User: My target is a four helix bundle protein from Alphaproteobacteria, possibly one domain of a longer chain, and my binder is a nanobody.

Target sequence: MTLAESCYAFTKPFPREEMFGLTSQIRRAAASVAANIAEGHGRESTVSFVHFLRIAQGSLKELETHLLPSGRVGLTQPEPLNAIVKRCESVGRQLRALIRSLQRRVEIEKGSR

Starting nanobody: QVQLQESGGGLEQPGGSLRLSCATSGVTLSNSVMGWYRQAPGKQRELVATFFLSEPINYADFVEGRFTISRDNAKNTVYLQMNGLRPEDTAVYYCHAYTARSPDEPADEYWGQGTQVTVSS

The two are predicted to dock like this:
């Protein structure tokens, strides 16, 4: 299950009045993570790939920022919230690892000029 | 050394199914983008599906929900489940990794040798 699908399921029981509030913000931020990874992968430049991966990191941070209030205002139980937060932490670790290895490739490409 | 070895191709009828496998070695999964590409004779190699973070991240439009990319962590193997096969899917299918040989090395691209998929017309 993708992060975006997990966030869709996580917000599905939210009250209808959150349709254009936290539900929308969480779903939009989660979709933006995946969209920016895919956009970066479609580019033919390592520098561009890193650029879009860093945008995805920003979207992941935005997602985390919206998830915390969901628990504090009682929109969700602790277990579903903890599960999605752990998923975000895993995504964050893997994004950092990929960016690091690609940044090393960027430095090699710059050094050969 | 990164090595990718495809298998599971073959001849199939329209509407049939195949499961392609890509056995990997030397791949660091936490910083690898894995994918499947295909190339028909006389055509450019084109993306089929990509996978990162244990998740599919992209499918080409022509897939139309018929193919699924997945992983078996225990076997270090990436799969492409191909359903609803069409004659237009006839091509050599290549496994691809955008990865580093070790965590401190720069990322690079690695390709398998390919496996032939033929769908009769």
């Amino acid at each position: 299950m993708t992060l975006a699908e997990s966030c869709y399921a996580f917000t599905k029981p939210f009250p209808r009045e959150e349709m254009f509030g936290l539900t929308s913000q969480i779903r939009r931020a989660a979709a933006s993570v995946a969209a920016n990874i895919a956009e970066g992968h479609g580019r033919e430049s390592t520098v561009s790939f890193v650029h879009f991966l860093r945008i995805a990191q920003g979207s992941l941070k935005e997602l985390e920022t919206h998830l915390l209030p969901s628990g504090r205002v009682g929109l969700t139980q602790p277990e579903p919230l903890n599960a999605i937060v752990k998923r975000c932490e895993s995504v964050g670790r893997q994004l950092r690892a990929l960016i690091r290895s690609l940044q090393r490739r960027v430095e090699i490409e710059k050094g050969s000029r | 050394q990164v090595q990718l070895q495809e298998s599971g191709g073959g001849l199939e009828q329209p509407g049939g199914s195949l499961r392609l496998s890509c056995a990997t070695s030397g791949v660091t999964l936490s910083n690898s983008v894995m994918g499947w590409y295909r190339q028909a004779p006389g055509k450019q190699r084109e993306l089929v599906a990509t996978f990162f973070l244990s998740e599919p991240i992209n499918y080409a439009d022509f897939v139309e929900g018929r193919f699924t990319i997945s992983r078996d962590n225990a076997k270090n193997t990436v799969y492409l489940q191909m359903n609803g096969l069409r004659p237009e899917d006839t091509a050599v299918y290549y496994c691809h990794a955008y990865t580093a040989r070790s965590p401190d090395e720069p990322a690079d691209e690695y390709w398998g040798q390919g496996t032939q998929v033929t769908v009769s017309s």

Where does the nanobody sit?

Reply: It lies across a mostly helical surface. Numbering runs sequentially along each chain, without an antibody scheme. CDR1 and CDR2 cover the region around target I37, H41, Q94 and L98, while CDR3 reaches target F49 and the stretch from S101 to I108. All structures and outcomes here are computed predictions, not laboratory measurements.

User: Take the best design so far as the reference each time. Is F52Q an improvement or a regression?

Reply: A large predicted regression. Binder F52, in CDR2, nestles among target I37, Q94, L95 and L98. With glutamine there, the nanobody cannot be placed reliably. A polar amide is probably a poor substitute for an aromatic ring in this largely hydrophobic patch.

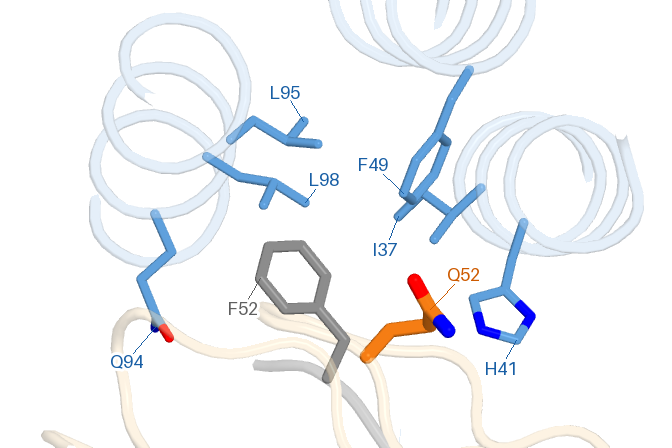
F52Q laid onto the reference pose, with the old side chain gray, the new one orange and target residues, including I37, Q94, L95 and L98, blue. Here and below, any dashes link polar atoms that lie close in one sampled model; the discussion ignores those that don't recur across predictions.

User: How would you characterise the effect of P106L on binding?

Reply: Unfavourable: predicted binding suffers. Binder P106, in CDR3, rests against target R104, R105 and I108, and the leucine design has no dependable pose. Since leucine is also nonpolar, what goes missing may be proline's compact shape or its restraint on the loop.

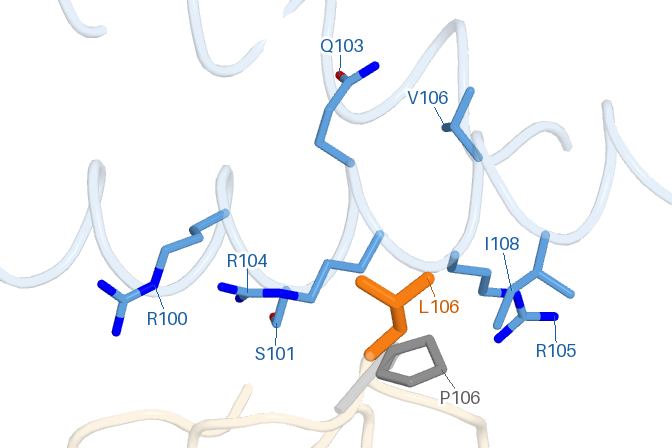
P106L laid onto the reference pose, near target R104, R105 and I108.

User: Could L53S give the binder a tighter hold?

Reply: Yes, a much tighter predicted hold, and this design becomes the reference. In CDR2, leucine lies against target V91 and Q94, whereas serine hydrogen bonds to Q94. Binder E55 also gains contact with target L3. The smaller residue may let the loop settle more comfortably, and the hydrogen bond may contribute.

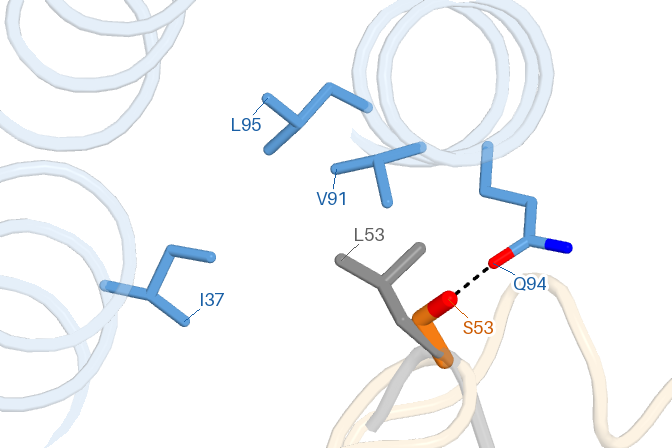
L53S beside target V91 and Q94.

User: Which direction does binding move with D108N?

Reply: Sharply downward in the prediction. Binder D108, in CDR3, forms a salt bridge with target R105, and with asparagine the binding position becomes uncertain. The two side chains are nearly the same size, which points to the negative charge as the important feature.

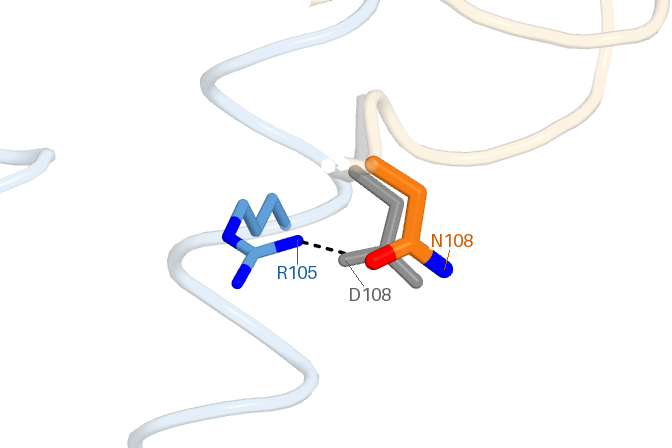
D108N beside target R105.

User: Is T50S/P106E a stronger binder?

Reply: No, it is predicted to be weaker. In CDR2, binder position 50 goes from leaning on target H41 to hydrogen bonding with it. In CDR3, glutamate keeps proline's contacts with target R104, R105 and I108, but forms no salt bridge with either arginine. These contacts do not explain the decline, and neither change can be blamed alone.

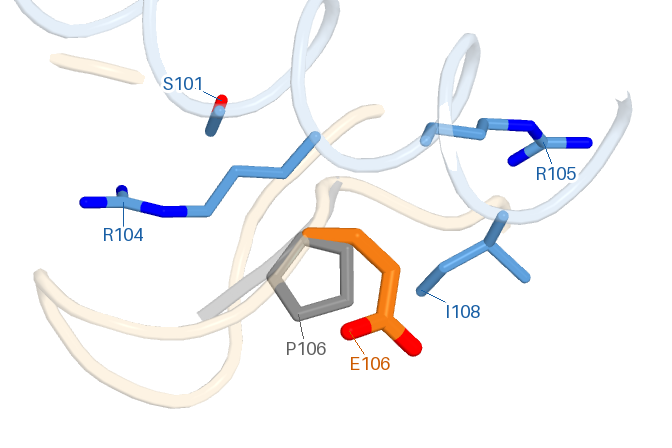
P106E with target S101, R104, R105 and I108.

User: Is F52W likely to make the binder stickier?

Reply: No, it is expected to be less sticky. Tryptophan keeps the contacts with target I37, Q94, L95 and L98 and adds V91, but binder N31 loses touch with target A97. The larger ring may nudge neighbouring CDR1 out of place, so reaching more of the target need not mean fitting it better.

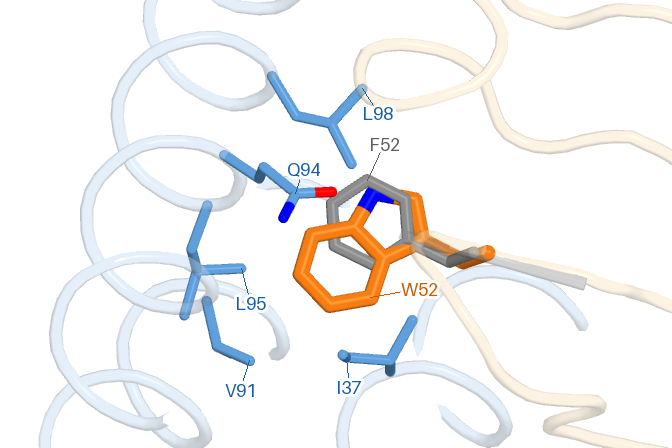
F52W among target I37, V91, Q94, L95 and L98.

User: Does P56D/H96S improve on the reference or fall behind it?

Reply: It falls behind in predicted binding. Binder P56, in CDR2, only grazes target T2, while aspartate lies against target A34 and I37. Binder H96, in CDR3, has no steady partner, and serine just brushes target H41.

Other contacts shift too. Binder V33 gains contact with target I37, and binder V33 and Y37 gain hydrogen bonds to target H41. Meanwhile, binder S30 and N31 leave target Q94 and A97, and binder S53 loses its hydrogen bond to Q94. This rearrangement, with a charge placed against nonpolar residues, may be a poor trade, though the two changes cannot be separated.

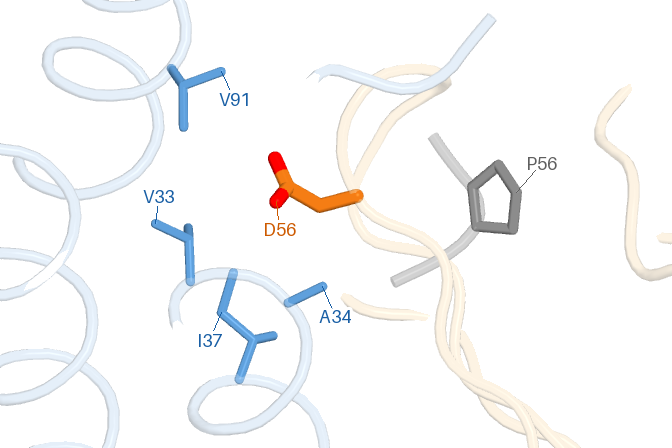
P56D near target A34 and I37, with the old binder laid onto the new pose.

User: What effect does V33T have on binding?

Reply: A very unfavourable one, as modelled. Binder V33, in CDR1, touches target H41 and F49, while threonine keeps only H41. Threonine has nearly the same shape but swaps a methyl for a hydroxyl, which is probably costly to shield from water beside these rings.

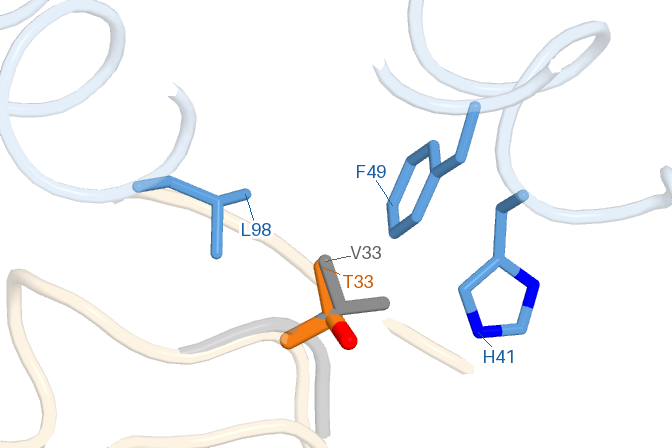
V33T with target H41, F49 and L98.

User: Could I57D tighten the hold on the target?

Reply: No, the computed hold is far looser. Binder I57, in CDR2, covers target I37 and A38, and the aspartate design finds no trustworthy placement. That nonpolar surface likely offers a carboxylate nothing in return for the water it would shed.

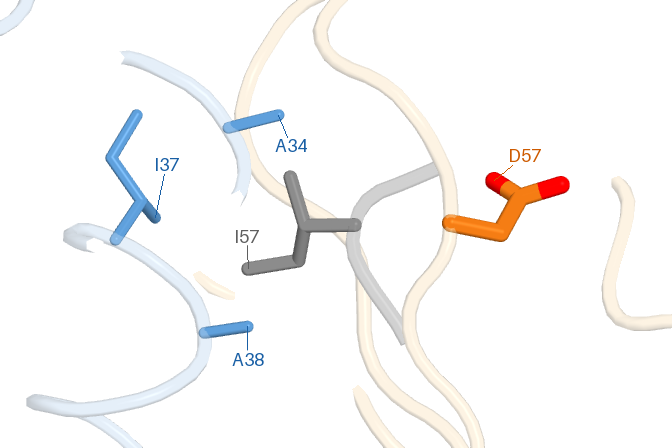
I57D with target A34, I37 and A38.

User: Which way does A107I move binding?

Reply: Downward, according to the prediction. Binder A107, in CDR3, sits against target S101 and L102 and makes a backbone-to-backbone hydrogen bond with S101. Isoleucine still touches both and adds contact and a backbone hydrogen bond with target R105, but the S101 bond disappears.

Binder E55 and I57 also lose contact with target L3 and A38, respectively, and binder Y98 loses its hydrogen bond to target T46. The extra bulk plausibly shifts the loop along the helix and disturbs the wider fit.

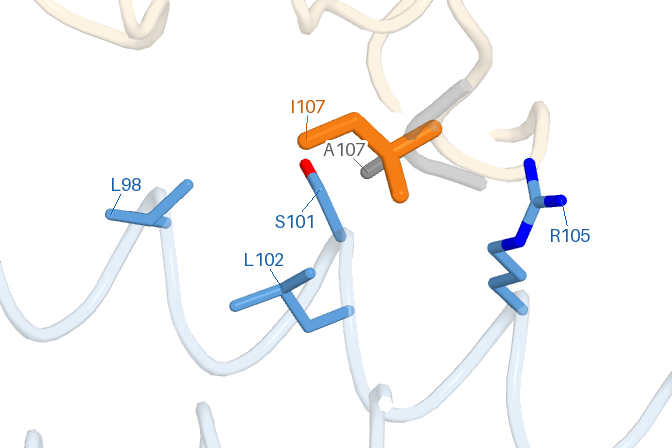
A107I with target S101, L102 and R105.

User: Does F52P/Y98L make a stronger binder?

Reply: No, a far weaker one by prediction, with no reliable pose. It removes the CDR2 ring that meets target I37, Q94, L95 and L98. It also removes the CDR3 tyrosine that hydrogen bonds to target T46 and touches F49, L102 and R105. Proline may distort CDR2 as well. Given how the other replacements of binder F52 fare, this says little about Y98L alone.

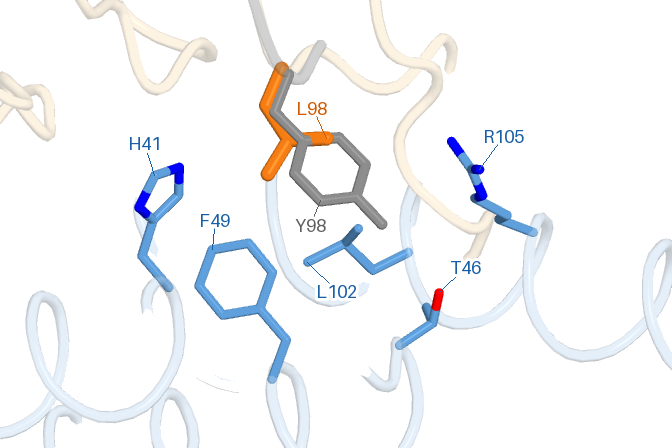
Y98L laid onto the reference pose, near target T46, F49, L102 and R105.

User: Is the binder likely to be stickier with T50V?

Reply: No, predicted binding is about unchanged, and the reference keeps threonine. Both side chains rest against target H41, so the hydroxyl seems dispensable at binder position 50. Threonine and valine are interchangeable here, unlike at binder position 33, even though both positions touch the same histidine.

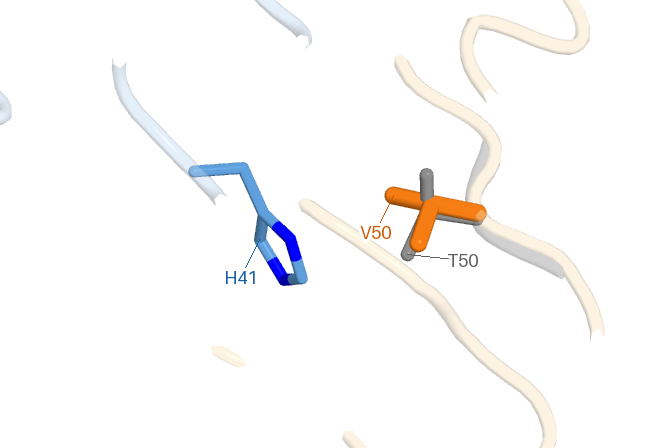
T50V beside target H41.

User: In terms of binding, is I57S an improvement or a regression?

Reply: A large regression in the prediction. Serine keeps isoleucine's contact with target A38 but loses I37. Alongside I57D, this suggests that avoiding a charge is not enough, and that binder position 57 needs hydrophobic bulk.

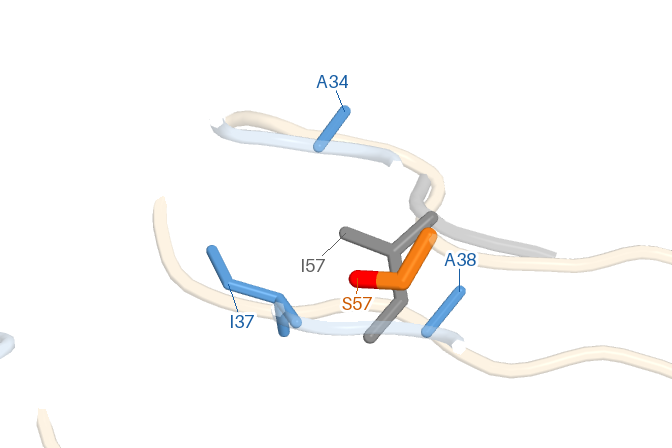
I57S with target A34, I37 and A38.

User: How would you describe the effect of V33N?

Reply: Strongly unfavourable: modelled binding suffers badly. Valine lies against target H41 and F49, whereas the asparagine design cannot be positioned with confidence. Both polar replacements fare poorly, which supports a need for a nonpolar side chain at this CDR1 position.

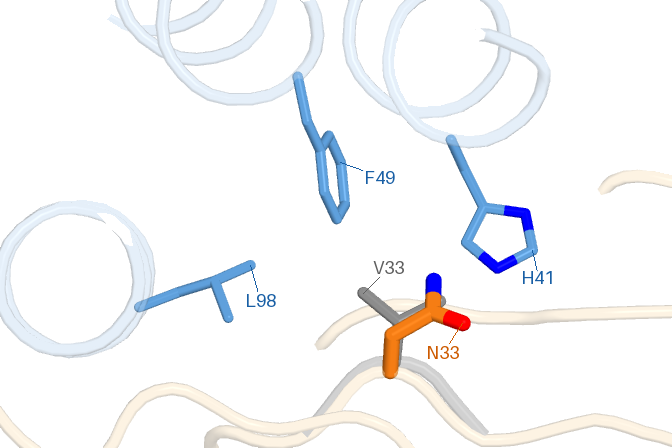
V33N laid onto the reference pose, near target H41, F49 and L98.

User: Could S53A give a tighter hold?

Reply: Yes, the predicted hold is tighter, and alanine is carried forward in the new reference. It gives up serine's hydrogen bond to target Q94 and fits against V91 and Q94, while binder I57 loses contact with target A38. That hydrogen bond is evidently not essential. As both serine and alanine outperform leucine, small size seems to matter most, with a methyl group suiting the target's valine better than a hydroxyl does.

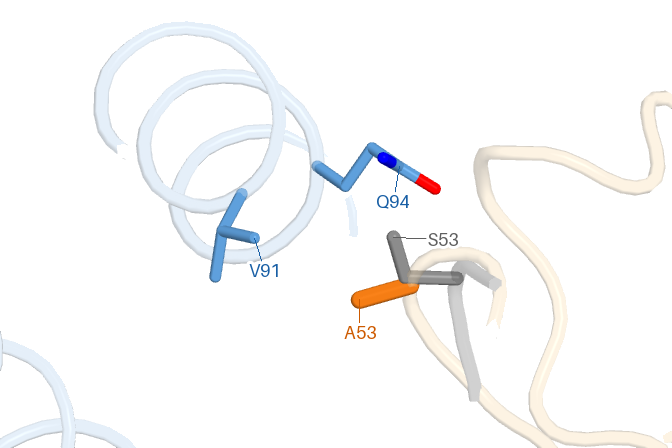
S53A beside target V91 and Q94.

User: Where does binding go with S54Y?

Reply: Steeply downward, as computed. Binder S54, in CDR2, only skims target R87 and Q94. Tyrosine presses against Q94, and binder D104 gains a salt bridge with target R104, but binder A53 loses target V91. The large ring may prop the loop away from the helix.

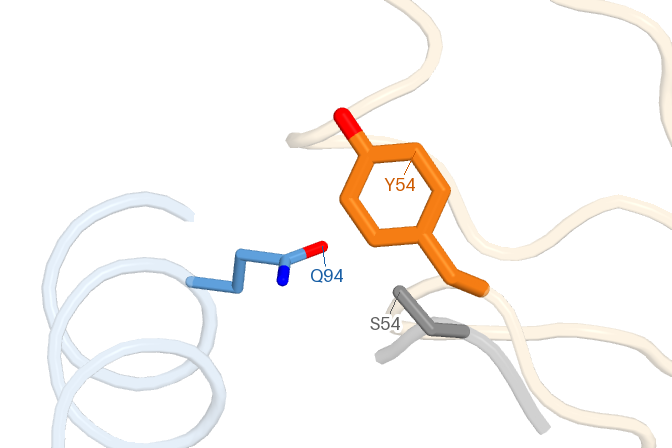
S54Y beside target Q94.

User: Is Y98W/E105S a stronger binder?

Reply: Yes, it is predicted to be stronger, and both CDR3 changes enter the reference. Tryptophan touches target F49 and L102, as tyrosine does in the outgoing reference. Binder position 105 makes only glancing contact with target S101 and R104, before and after. Elsewhere, binder I57 gains target A34 and A38, and binder D104 gains a salt bridge with target R104.

The broader ring may fill its hydrophobic site better, or serine may help the loop settle. Neither change appears alone, so the credit stays with the pair.

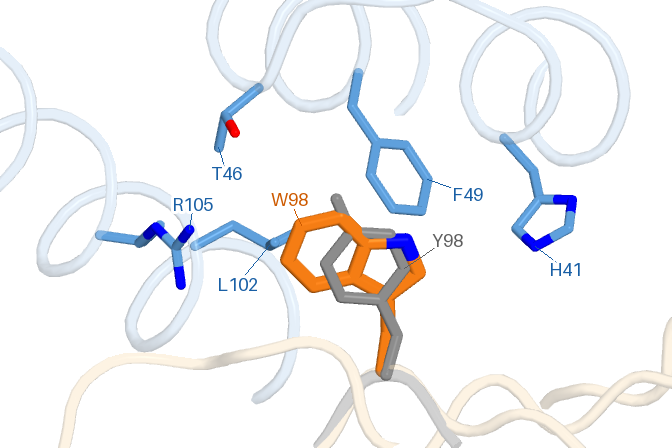
Y98W with target H41, T46, F49, L102 and R105.

User: Is S54H likely to make the binder stickier?

Reply: No, the prediction makes it less sticky. Histidine replaces serine's faint contacts with target R87 and Q94 with a hydrogen bond to Q94, but binder I57 loses target A34 and A38. As with tyrosine, a larger residue here seems to gain a local contact at the expense of packing elsewhere in CDR2.

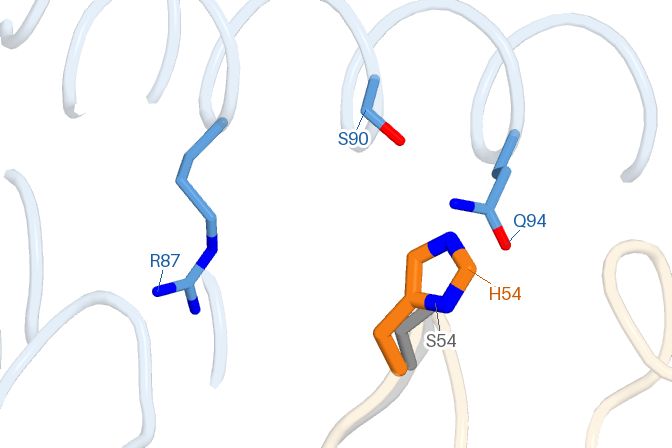
S54H with target R87, S90 and Q94.

User: Which design is best overall?

Reply: The one carrying L53A/Y98W/E105S relative to the start. Its predicted binding is far better than the starting nanobody's, and its interface is modelled with confidence.

Final sequence: QVQLQESGGGLEQPGGSLRLSCATSGVTLSNSVMGWYRQAPGKQRELVATFFASEPINYADFVEGRFTISRDNAKNTVYLQMNGLRPEDTAVYYCHAWTARSPDSPADEYWGQGTQVTVSS

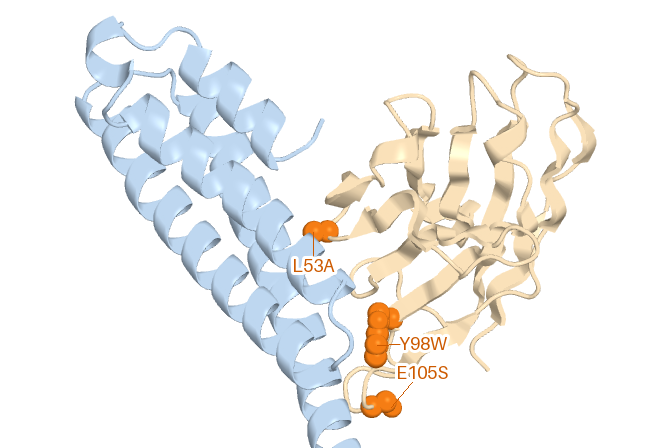
The whole final complex, with the target pale blue, the binder pale orange and the side chains of L53A/Y98W/E105S as orange spheres.

User: What does this target want from a binder?

Reply: The predictions favour a closely fitted hydrophobic centre. Binder F52 suits the patch at target I37, L95 and L98 better than glutamine or tryptophan does. Binder V33, beside target H41, and binder I57, over target A34, I37 and A38, do best as nonpolar residues. An aromatic ring at binder position 98 meets target F49 and L102, with tryptophan favoured when accompanied by E105S.

Around that centre, they favour compact binder residues: alanine at 53, serine at 54, proline at 106 and alanine at 107, whose backbone bonds to target S101. At the edges, binder E55, D104 and D108 pair with target R87, R104 and R105, respectively, though only the charge on D108 is probed directly.

The changes to avoid are polar residues at binder positions 33, 52 and 57, bulk at 53, 54 and 107, and loss of the acid at 108. A new contact is no guarantee of better predicted binding, especially when it costs contacts elsewhere.